# Reading an antibody interface on a response regulator, mutation by mutation

The target is a response regulator transcription factor from Microbacterium, a member of a family that typically switches state when a conserved aspartate is phosphorylated. The binder is an antibody Fv, a heavy-chain and a light-chain variable domain. Residues marked H: and L: belong to these chains, and residues called "target" belong to the regulator. Numbering runs sequentially along each chain shown and is not an antibody numbering scheme.

Target sequence: MGASSPMIAVVIDDDAAERSSVIEVLARAGLAVHSVSPATAVESVRRYSPVVTVLSIDIPDIPDTDGFEIARRIRAESATYLVVLSTRSAQSDVILGYQSGADCYMTKPLRPLELRARVEAMLRRARRS

Starting design: VH: QVQLQESGPGLVAPSQSLSITCTVSGFSLTRYGVNWVRQPPGKGLEWLGMIYYDGDTEYNSALKSRLSISKDNSKSQVFLKMNSLHTDDTARYYCARRVKMALAYWGQGTTVTVSS VL: DIVLTQSPASLSASVGETVTITCRASGNIVNTLAWYQQKQGKSPQLLVYYASNLADGVPSRFSGSGSGTQYSLKINSLQPDDFGSYYCQHYLYGPYTFGGGTKLEIK

A model of the two together, with the target as the first chain:
């Protein structure tokens, strides 16, 4: 399985237990994981050019924006495989997530095996050249 | 207390540049962005653009080639620059800050007249 | 770019009447819509965000509704202070454009 250096993942999630679970899934998939704050999310995706980005949109401490706007700003500059995690399961929220550029919308609580399966499927496509 | 106040040149000649300063208080520009909106006399509101808390910008598509928004976080100031002025750029110019993604706080606006 | 079309462009009504102003989006904006009131000579004031949530201090005679591409602002029992102009704005993605406005006049 082999790049000479690992592909990068970015995680934006301010819940410590959830963040640790996401990091473990991504690391087991062979990715170099950078966990970043919501305030630096857009800049970090720009900087790291990740193949996978996991964004929790339940981010309480940026008062001027919301997680959907952060997703849109990431998508405007990156083709990253964007996984949105959310406590919000209403159909309108799911639609807004995909319209904001998510490739995958997963409701909380996090199901680590589902995340792993989706990420590994994406990586199989990326490794085929 | 959240306040925004615009300061501009008043009268400017066509083909020149417009510079307006928005001075803010009661909040930090590292946590909130600022939006610019103008209103020609007797006409509606036109969104011009914004600067995000992290310094990224977005612009009105029709005006993008002529607009520049920047800020100085330490002075609590946001700057709007518009080049190549036309008489159609005569308007009241507002700066505004969001709450819940909507523009909840507005300055009083400053009138700019573009005339020979 | 998302285009918002307001109707009517102007409206005359009497104190005590109920009026409805509409805002149509060129695409589904998923309730990312705000309404503003602007009285003559004053700065705009936020009335409604997320299509239906009243901003703090806004009287309950104002209500927002709608979904998808069609949104409305309803004003029950008009008061003298309600006359002025009304604008919708979307914030689905930039540019965050306004509608053309509706002027509400006393008659």
């Amino acid at each position: 399985m082999g790049a000479s250096s690992p592909m990068i993942a970015v995680v934006i999630d301010d819940d410590a237990a959830e963040r640790s679970s996401v990091i473990e899934v991504l690391a087991r998939a062979g990715l170099a994981v950078h966990s970043v704050s919501p305030a630096t999310a857009v800049e970090s995706v720009r900087r790291y050019s990740p193949v996978v980005t996991v964004l929790s949109i339940d981010i309480p401490d940026i008062p001027d924006t919301d997680g959907f706007e952060i997703a849109r700003r990431i998508r405007a500059e990156s083709a990253t495989y964007l996984v949105v995690l959310s406590t919000r399961s209403a159909q309108s929220d799911v639609i807004l997530g995909y319209q904001s550029g998510a490739d995958c919308y997963m409701t909380k609580p996090l199901r680590p095996l589902e995340l792993r399966a989706r990420v590994e499927a994406m990586l199989r496509r990326a490794r085929r050249s | 207390q959240v306040q925004l106040q615009e300061s501009g040149p008043g009268l400017v000649a066509p083909s020149q540049s417009l510079s307006i300063t928005c001075t803010v208080s009661g909040f930090s520009l590292t946590r909130y962005g600022v939006n610019w909106v103008r209103q020609p006399p007797g006409k509606g509101l036109e969104w011009l653009g914004m600067i995000y808390y992290d310094g990224d910008t977005e612009y009105n598509s029709a005006l993008k080639s002529r607009l520049s928004i920047s800020k100085d976080n330490s002075k609590s100031q946001v700057f709007l620059k518009m080049n190549s002025l036309h008489t159609d750029d005569t308007a009241r110019y507002y700066c505004a800050r969001r709450v819940k993604m909507a523009l909840a706080y507005w300055g009083q606006g400053t009138t700019v007249t573009v005339s020979s | 770019d998302i285009v918002l079309t307001q109707s009517p462009a102007s409206l005359s009504a009497s104190v005590g009447e109920t009026v409805t102003i509409t805002c149509r989006a060129s695409g589904n904006i998923v309730n990312t819509l705000a309404w503003y009131q602007q009285k003559q000579g004053k700065s705009p004031q936020l009335l409604v965000y997320y299509a239906s949530n009243l901003a703090d201090g806004v009287p309950s005679r104002f209500s927002g509704s709608g979904s998808g591409t069609q949104y409305s602002l309803k004003i029950n029992s008009l008061q003298p202070d309600d006359f002025g102009s009304y604008y919708c704005q979307h914030y689905l993605y930039g540019p965050y454009t306004f509608g053309g406005g509706t002027k509400l006049e006393i008659k």

Both the complexes and the binding outcomes described here come from computation on modelled interfaces, not from experiments.

The starting design sits on a patch built from helices and the loops beside them. The patch mixes charges: target Asp64 and Glu69 are acidic, while Arg46, Arg72 and Arg73 are basic. Ala39, Ile62 and Pro63 add small nonpolar surfaces. The heavy chain covers most of it. H:Arg98 forms salt bridges with target Asp64 and Glu69, H:Asp54 pairs with target Arg73, and H:Asp56 pairs with target Arg46 and Arg73. H:Tyr52 and H:Tyr53 lie between these charged contacts. The light chain reaches target Arg72 and Leu96 at the edge.

Each mutant is compared with the baseline, the best design so far, and replaces it only if its predicted binding is stronger.

## H:R31F and L:N28Q

This double mutant is much less likely to bind, by the model, so the baseline stays. In the baseline, H:Arg31 in CDR-H1 lies against target Pro63, while L:Asn28 in CDR-L1 makes only slight contact with target Gln99. The mutant yields no reliable pose, so its new contacts cannot be read. Losing a positive charge near an acidic loop may hurt, but the pair does not show which mutation matters.

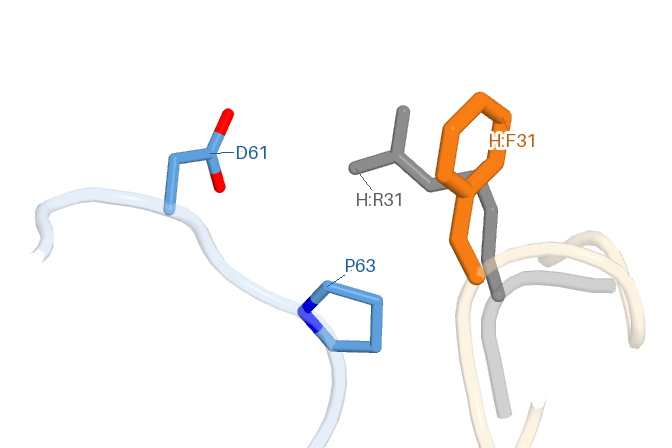
H:R31F beside target Asp61 and Pro63, with the old side chain in gray, the new one in orange and target residues in blue. In every panel, a dashed line is a polar contact in that particular model; a bond that most other predictions lack is treated as absent in the text.

## H:G33F and H:D54M

Predicted binding is much weaker with these two mutations, and the baseline is unchanged. H:Gly33 makes a backbone hydrogen bond to target Asp64, and H:Asp54 in CDR-H2 forms a salt bridge with target Arg73. No dependable pose emerges for the mutant. Methionine has no charge to offer Arg73, which probably contributes, although the bulk added at position 33 could matter too.

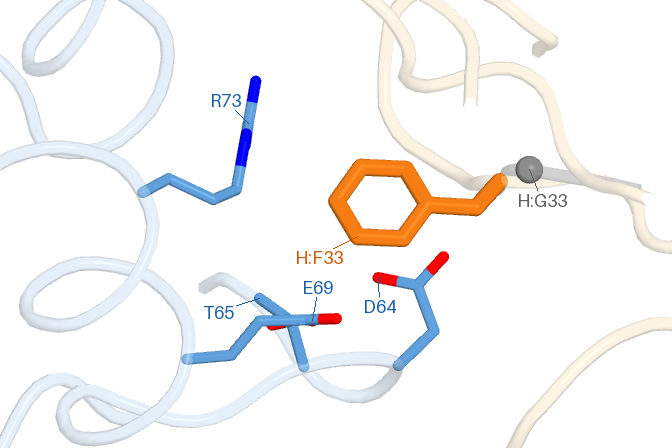
H:G33F near target Asp64, Thr65, Glu69 and Arg73.

## H:R98I

The modelled interface deteriorates badly with this single mutation, which is not kept. H:Arg98 in CDR-H3 bonds through its side chain to the backbone of target Asp64 and forms salt bridges with Asp64 and Glu69. Isoleucine is uncharged and nonpolar, so it can replace none of these interactions. That loss is the likely reason, though the mutant's own pose is too uncertain to confirm it.

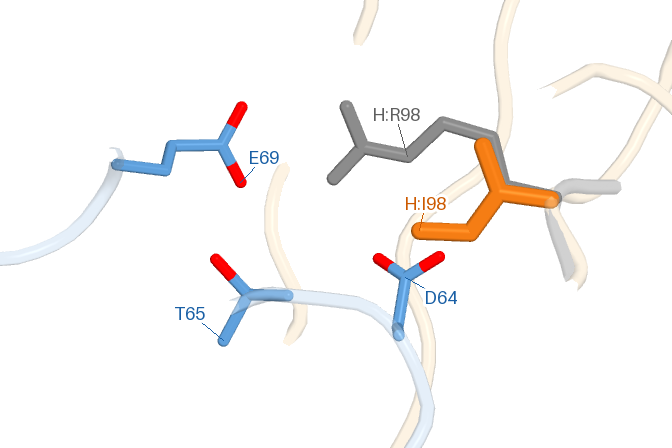
H:R98I near target Asp64, Thr65 and Glu69, with the variant laid onto the earlier design's pose.

## H:D54S and L:Y91I

By the model, this mutant is much less likely to bind, and the baseline carries on as before. H:Asp54 again loses its salt bridge partner role with target Arg73, since serine is polar but uncharged. L:Tyr91 in CDR-L3 has only a marginal contact with target Arg72 to lose. The missing charge is a plausible cause, but there is no trustworthy pose and the two mutations are not separated.

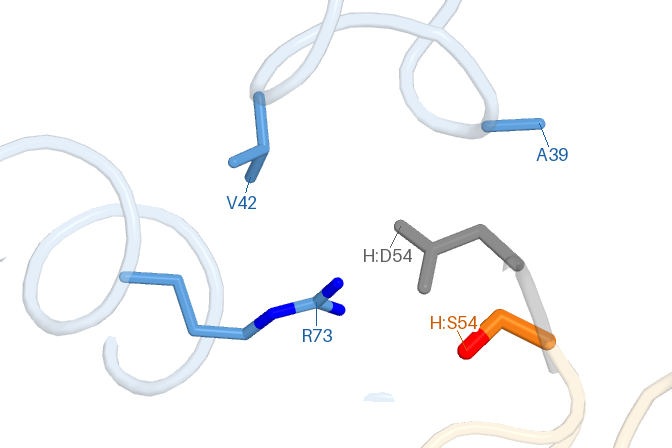
H:D54S near target Ala39, Val42 and Arg73.

## H:Y52R, H:M101L and L:Y91E

Predicted binding is weaker for this triple mutant, and the baseline holds. H:Tyr52 packs against target Glu69 and Arg73. Its arginine replacement gains a salt bridge with Glu69 but places like charge near Arg73, a probable cost. H:Met101 touches target Thr65, Asp66 and Glu69, whereas leucine keeps only Asp66. L:Glu91 still makes little contact with Arg72. Elsewhere, H:Asp56 loses its salt bridge with Arg46 and H:Arg98 loses its own with Asp64. The blame cannot be divided among the three.

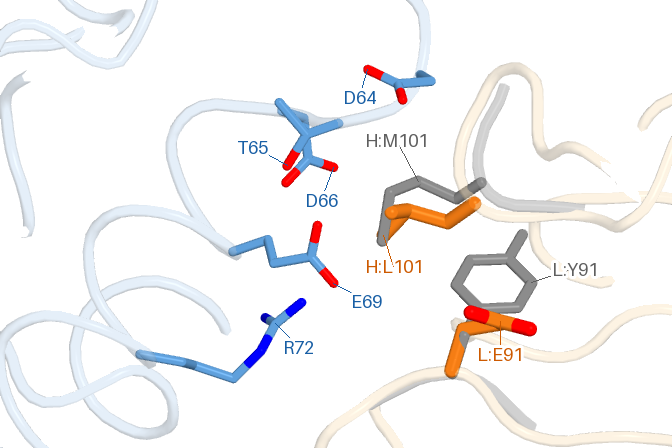
H:M101L and L:Y91E near target Asp64, Thr65, Asp66, Glu69 and Arg72.

## H:D56S and L:Y50W

The modelled interface is much worse here, and neither mutation is retained. H:Asp56 forms salt bridges with target Arg46 and Arg73, despite sitting near the like charge of target Glu77. L:Tyr50 has no steady target contact. Serine cannot form those salt bridges, which may explain much of the drop, but the mutant has no reliable pose and the tryptophan could also contribute.

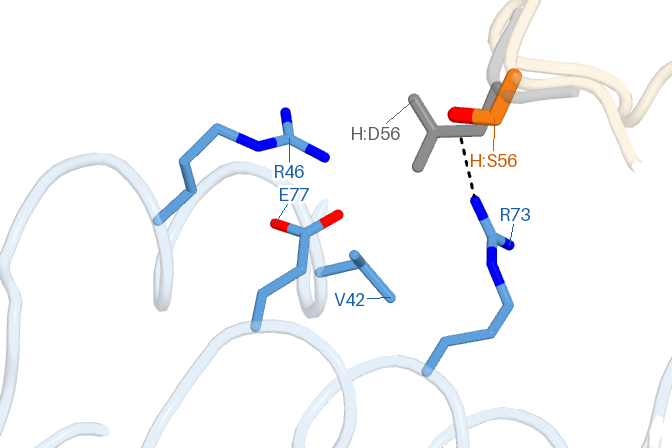
H:D56S near target Val42, Arg46, Arg73 and Glu77.

## H:Y52Q

Predicted binding is essentially unchanged, so the baseline stays in place. Glutamine gives up the tyrosine ring but hydrogen-bonds to target Glu69 and still packs against Arg73. That polar contact may offset the lost aromatic surface. Nearby, H:Lys100 gains packing and a backbone-to-backbone hydrogen bond with target Pro63.

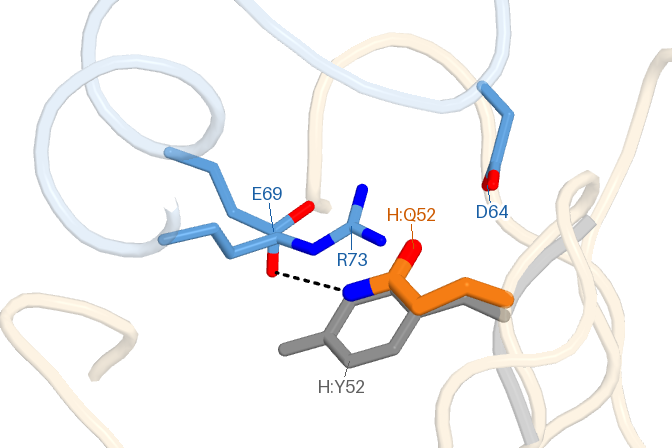
H:Y52Q near target Asp64, Glu69 and Arg73.

## L:L92I

This mutant is about as likely to bind as the baseline, by the model, and is not adopted. L:Leu92 in CDR-L3 makes a backbone hydrogen bond to target Arg72. With isoleucine that bond is gone, but the side chain now packs against target Leu96. The two nonpolar residues are similar in size, and the loss and gain may roughly balance.

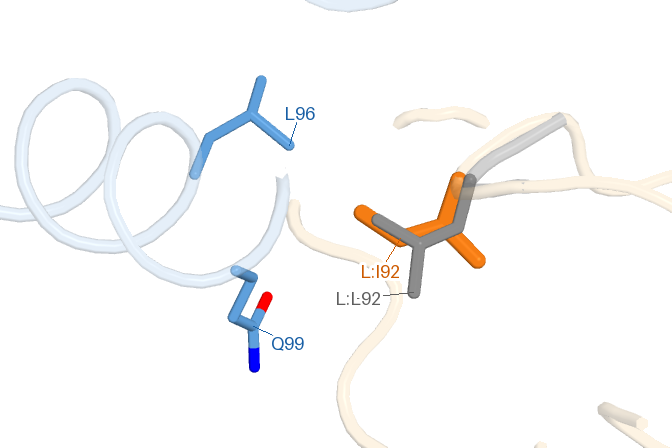
L:L92I near target Leu96 and Gln99.

## H:Y52V and H:D54L

Predicted binding falls sharply, and the baseline remains. Valine cannot hydrogen-bond to target Glu69 through its side chain, and leucine cannot pair with target Arg73 as H:Asp54 does. Putting two nonpolar side chains among charged target residues is probably unfavorable. With no dependable pose, the separate effects stay unknown.

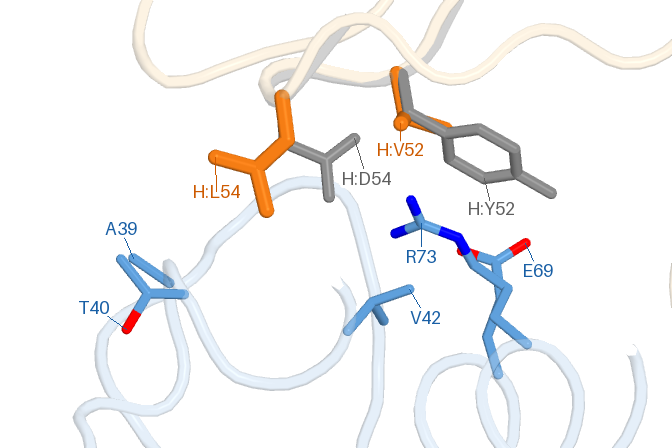
H:Y52V and H:D54L near target Ala39, Thr40, Val42, Glu69 and Arg73, with the variant laid onto the earlier design's pose.

## H:G33N and H:Y53I

The modelled interface deteriorates, and the baseline is kept. H:Asn33 preserves the backbone hydrogen bond to target Asp64 and even adds a side-chain bond and packing there. H:Tyr53, however, packs against target Ala39, Ile62 and Thr65, while isoleucine reaches only Ala39. The smaller side chain's reduced coverage may outweigh the gain at Asp64, although the mutations are tested only together.

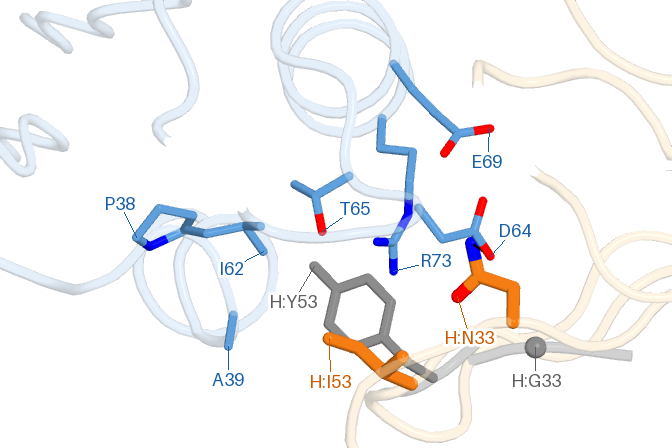
H:Y53I and H:G33N near target Pro38, Ala39, Ile62, Asp64, Thr65, Glu69 and Arg73.

## H:E58R, L:L92W and L:Y96I

Predicted binding is stronger, and this triple mutant becomes the new baseline. L:Trp92 packs against target Arg72, Leu96 and Gln99, where leucine made only a backbone bond to Arg72. Its large aromatic surface may help. L:Ile96 loses tyrosine's hydrogen bond to target Glu69, but H:Tyr52 now bonds to Glu69 instead. Position H:58 has no steady target contact before or after. The three contributions remain unseparated.

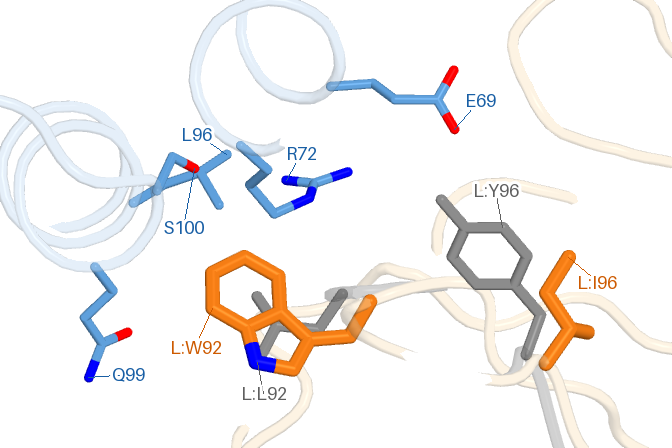
L:L92W and L:Y96I near target Glu69, Arg72, Leu96, Gln99 and Ser100.

## H:D56Q

This mutant is less likely to bind, by the model, than the new baseline, which stays. Glutamine hydrogen-bonds to target Arg73 and Glu77, but the salt bridges with Arg46 and Arg73 disappear. Neutral glutamine also removes the like charge near Glu77, yet the prediction still worsens. This suggests that attraction to the arginines matters more than that repulsion.

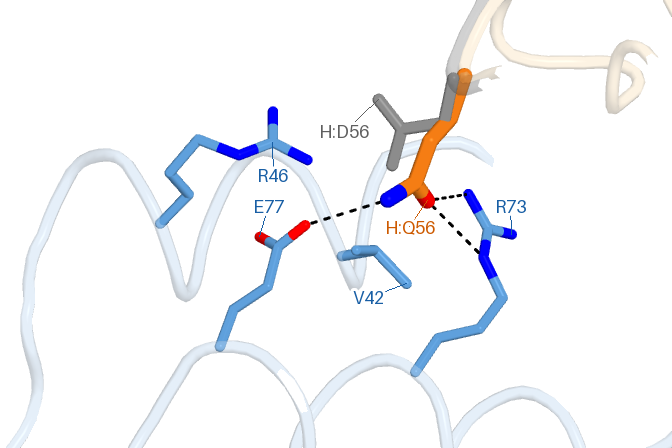
H:D56Q near target Val42, Arg46, Arg73 and Glu77.

## H:R98G

Predicted binding is weaker, and the baseline does not change. Glycine removes the side chain that bonds and packs at target Asp64 and bridges to Glu69, leaving only a faint contact with Asp64. H:Met101 also loses its packing on target Thr65 and Asp66, and L:Trp92 loses Leu96. The missing positive charge is the likeliest common thread with H:R98I.

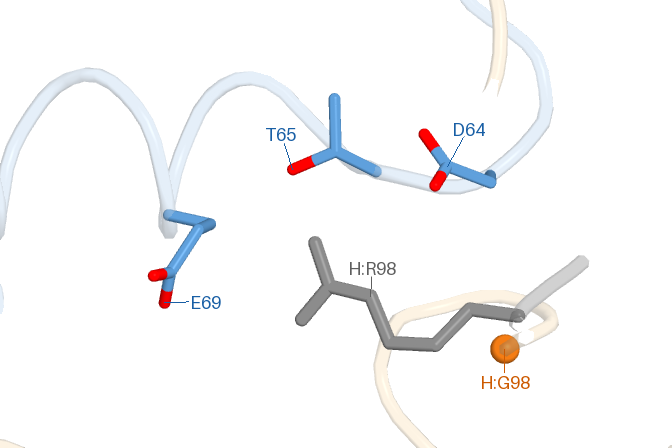
H:R98G near target Asp64, Thr65 and Glu69.

## H:Y53H, H:R98S and L:Y93L

The modelled interface is far poorer, so none of these mutations is kept. H:His53 actually gains contacts, including hydrogen bonds to target Asp64 and to the backbone of Ala39. L:Leu93 still packs against Arg72, as tyrosine did. H:Ser98 keeps a bond to the backbone of Asp64 but loses both salt bridges, a plausible main cost. The combination cannot prove it.

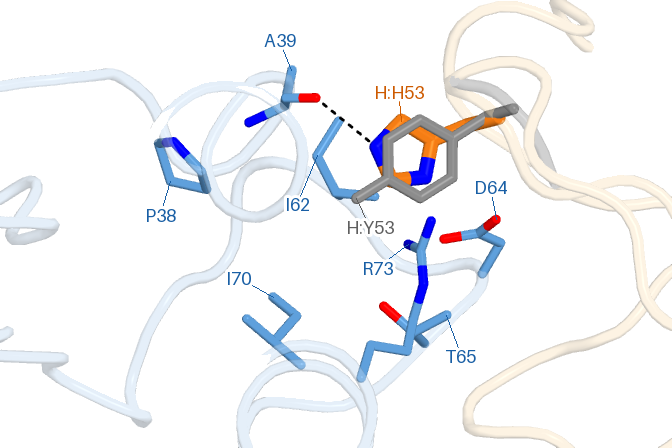
H:Y53H near target Pro38, Ala39, Ile62, Asp64, Thr65, Ile70 and Arg73.

## H:G33R, H:R98E and L:W92S

By the model, binding is much less likely, and the baseline stands. H:Glu98 would bring negative charge toward target Asp64 and Glu69, where H:Arg98 makes salt bridges, so repulsion is a reasonable suspicion. L:Ser92 is also too small to replace tryptophan's packing on Arg72, Leu96 and Gln99. No reliable pose shows how the three changes combine.

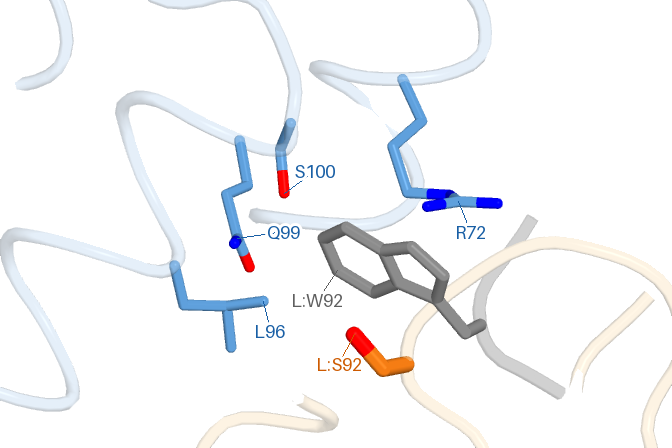
L:W92S near target Arg72, Leu96, Gln99 and Ser100.

## H:V99N and L:I96F

The modelled interface improves, and this mutant is the new baseline. H:Asn99, like valine before it, has no steady target contact, and L:Phe96 only grazes target Glu69. Nearby, L:Tyr91 gains a backbone hydrogen bond to Arg72 and L:Tyr93 a side-chain bond to the backbone of Ser100, while H:Arg98 loses its salt bridge with Asp64. These mixed changes do not clearly explain the improvement.

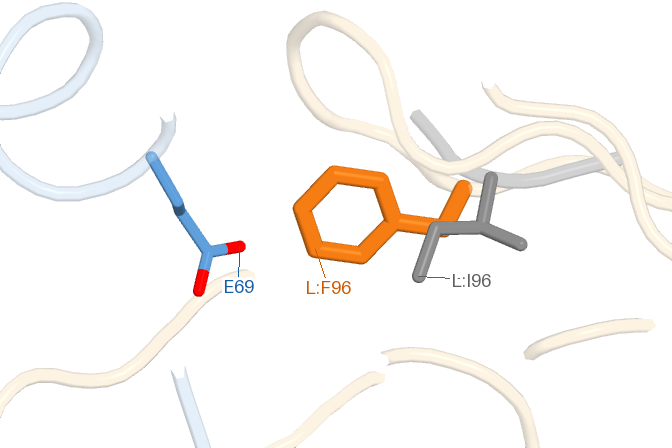
L:I96F near target Glu69.

## H:Y53W

Predicted binding is stronger with this single mutation, which joins the baseline. H:Tyr53 packs against target Ala39, Ile62 and Thr65. Tryptophan keeps all three, adds Asp64, and hydrogen-bonds through its side chain to the backbone of Ala39. Its larger aromatic surface probably helps. H:Arg98 also regains its salt bridge with Asp64, while L:Tyr93 loses its bond to Ser100.

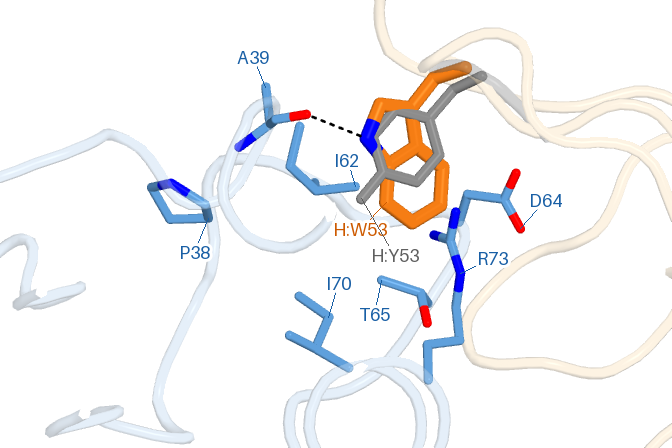
H:Y53W near target Pro38, Ala39, Ile62, Asp64, Thr65, Ile70 and Arg73.

## The final design

This last mutant is the overall best, with much stronger predicted binding than the starting design. It carries H:Y53W, H:E58R, H:V99N, L:L92W and, at light-chain position 96, phenylalanine in place of the original tyrosine.

Final design: VH: QVQLQESGPGLVAPSQSLSITCTVSGFSLTRYGVNWVRQPPGKGLEWLGMIYWDGDTRYNSALKSRLSISKDNSKSQVFLKMNSLHTDDTARYYCARRNKMALAYWGQGTTVTVSS VL: DIVLTQSPASLSASVGETVTITCRASGNIVNTLAWYQQKQGKSPQLLVYYASNLADGVPSRFSGSGSGTQYSLKINSLQPDDFGSYYCQHYWYGPFTFGGGTKLEIK

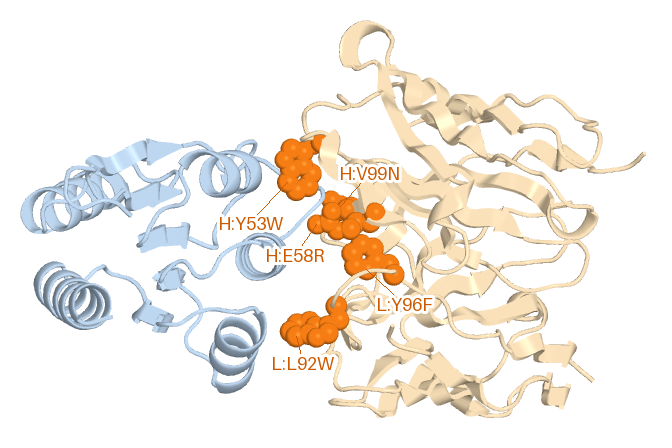
The whole final complex, with the target in pale blue, the binder in pale orange and the side chains that differ from the start as orange spheres.

## What this target wants from a binder

The predictions favor matching the target's charges first. Position H:98 calls for arginine facing target Asp64 and Glu69: isoleucine and glycine each weaken predicted binding alone, and serine and glutamate appear only in mutants that fare much worse. Position H:56 favors aspartate facing Arg46 and Arg73, since even glutamine, tested alone, is worse. Aspartate at H:54 also looks valuable for Arg73, but every replacement there came with another mutation.

Next comes aromatic surface. Tryptophan at H:53 has the clearest support, covering Ala39, Ile62, Asp64 and Thr65. Tryptophan at L:92 is promising against Arg72, Leu96 and Gln99, though it was never isolated. At H:52, tyrosine and glutamine are predicted to be nearly equivalent, so contact with Glu69 and Arg73 seems to matter more than a ring.

Glycine at H:33 is a cautious choice, as its three larger replacements all appear in weaker mutants, always with company. The benefits of H:E58R, H:V99N and the changes at L:96 remain unresolved. Above all, the predictions advise against removing the charges that meet Asp64, Glu69, Arg46 and Arg73, reversing the charge at H:98, or shrinking the side chain at H:53.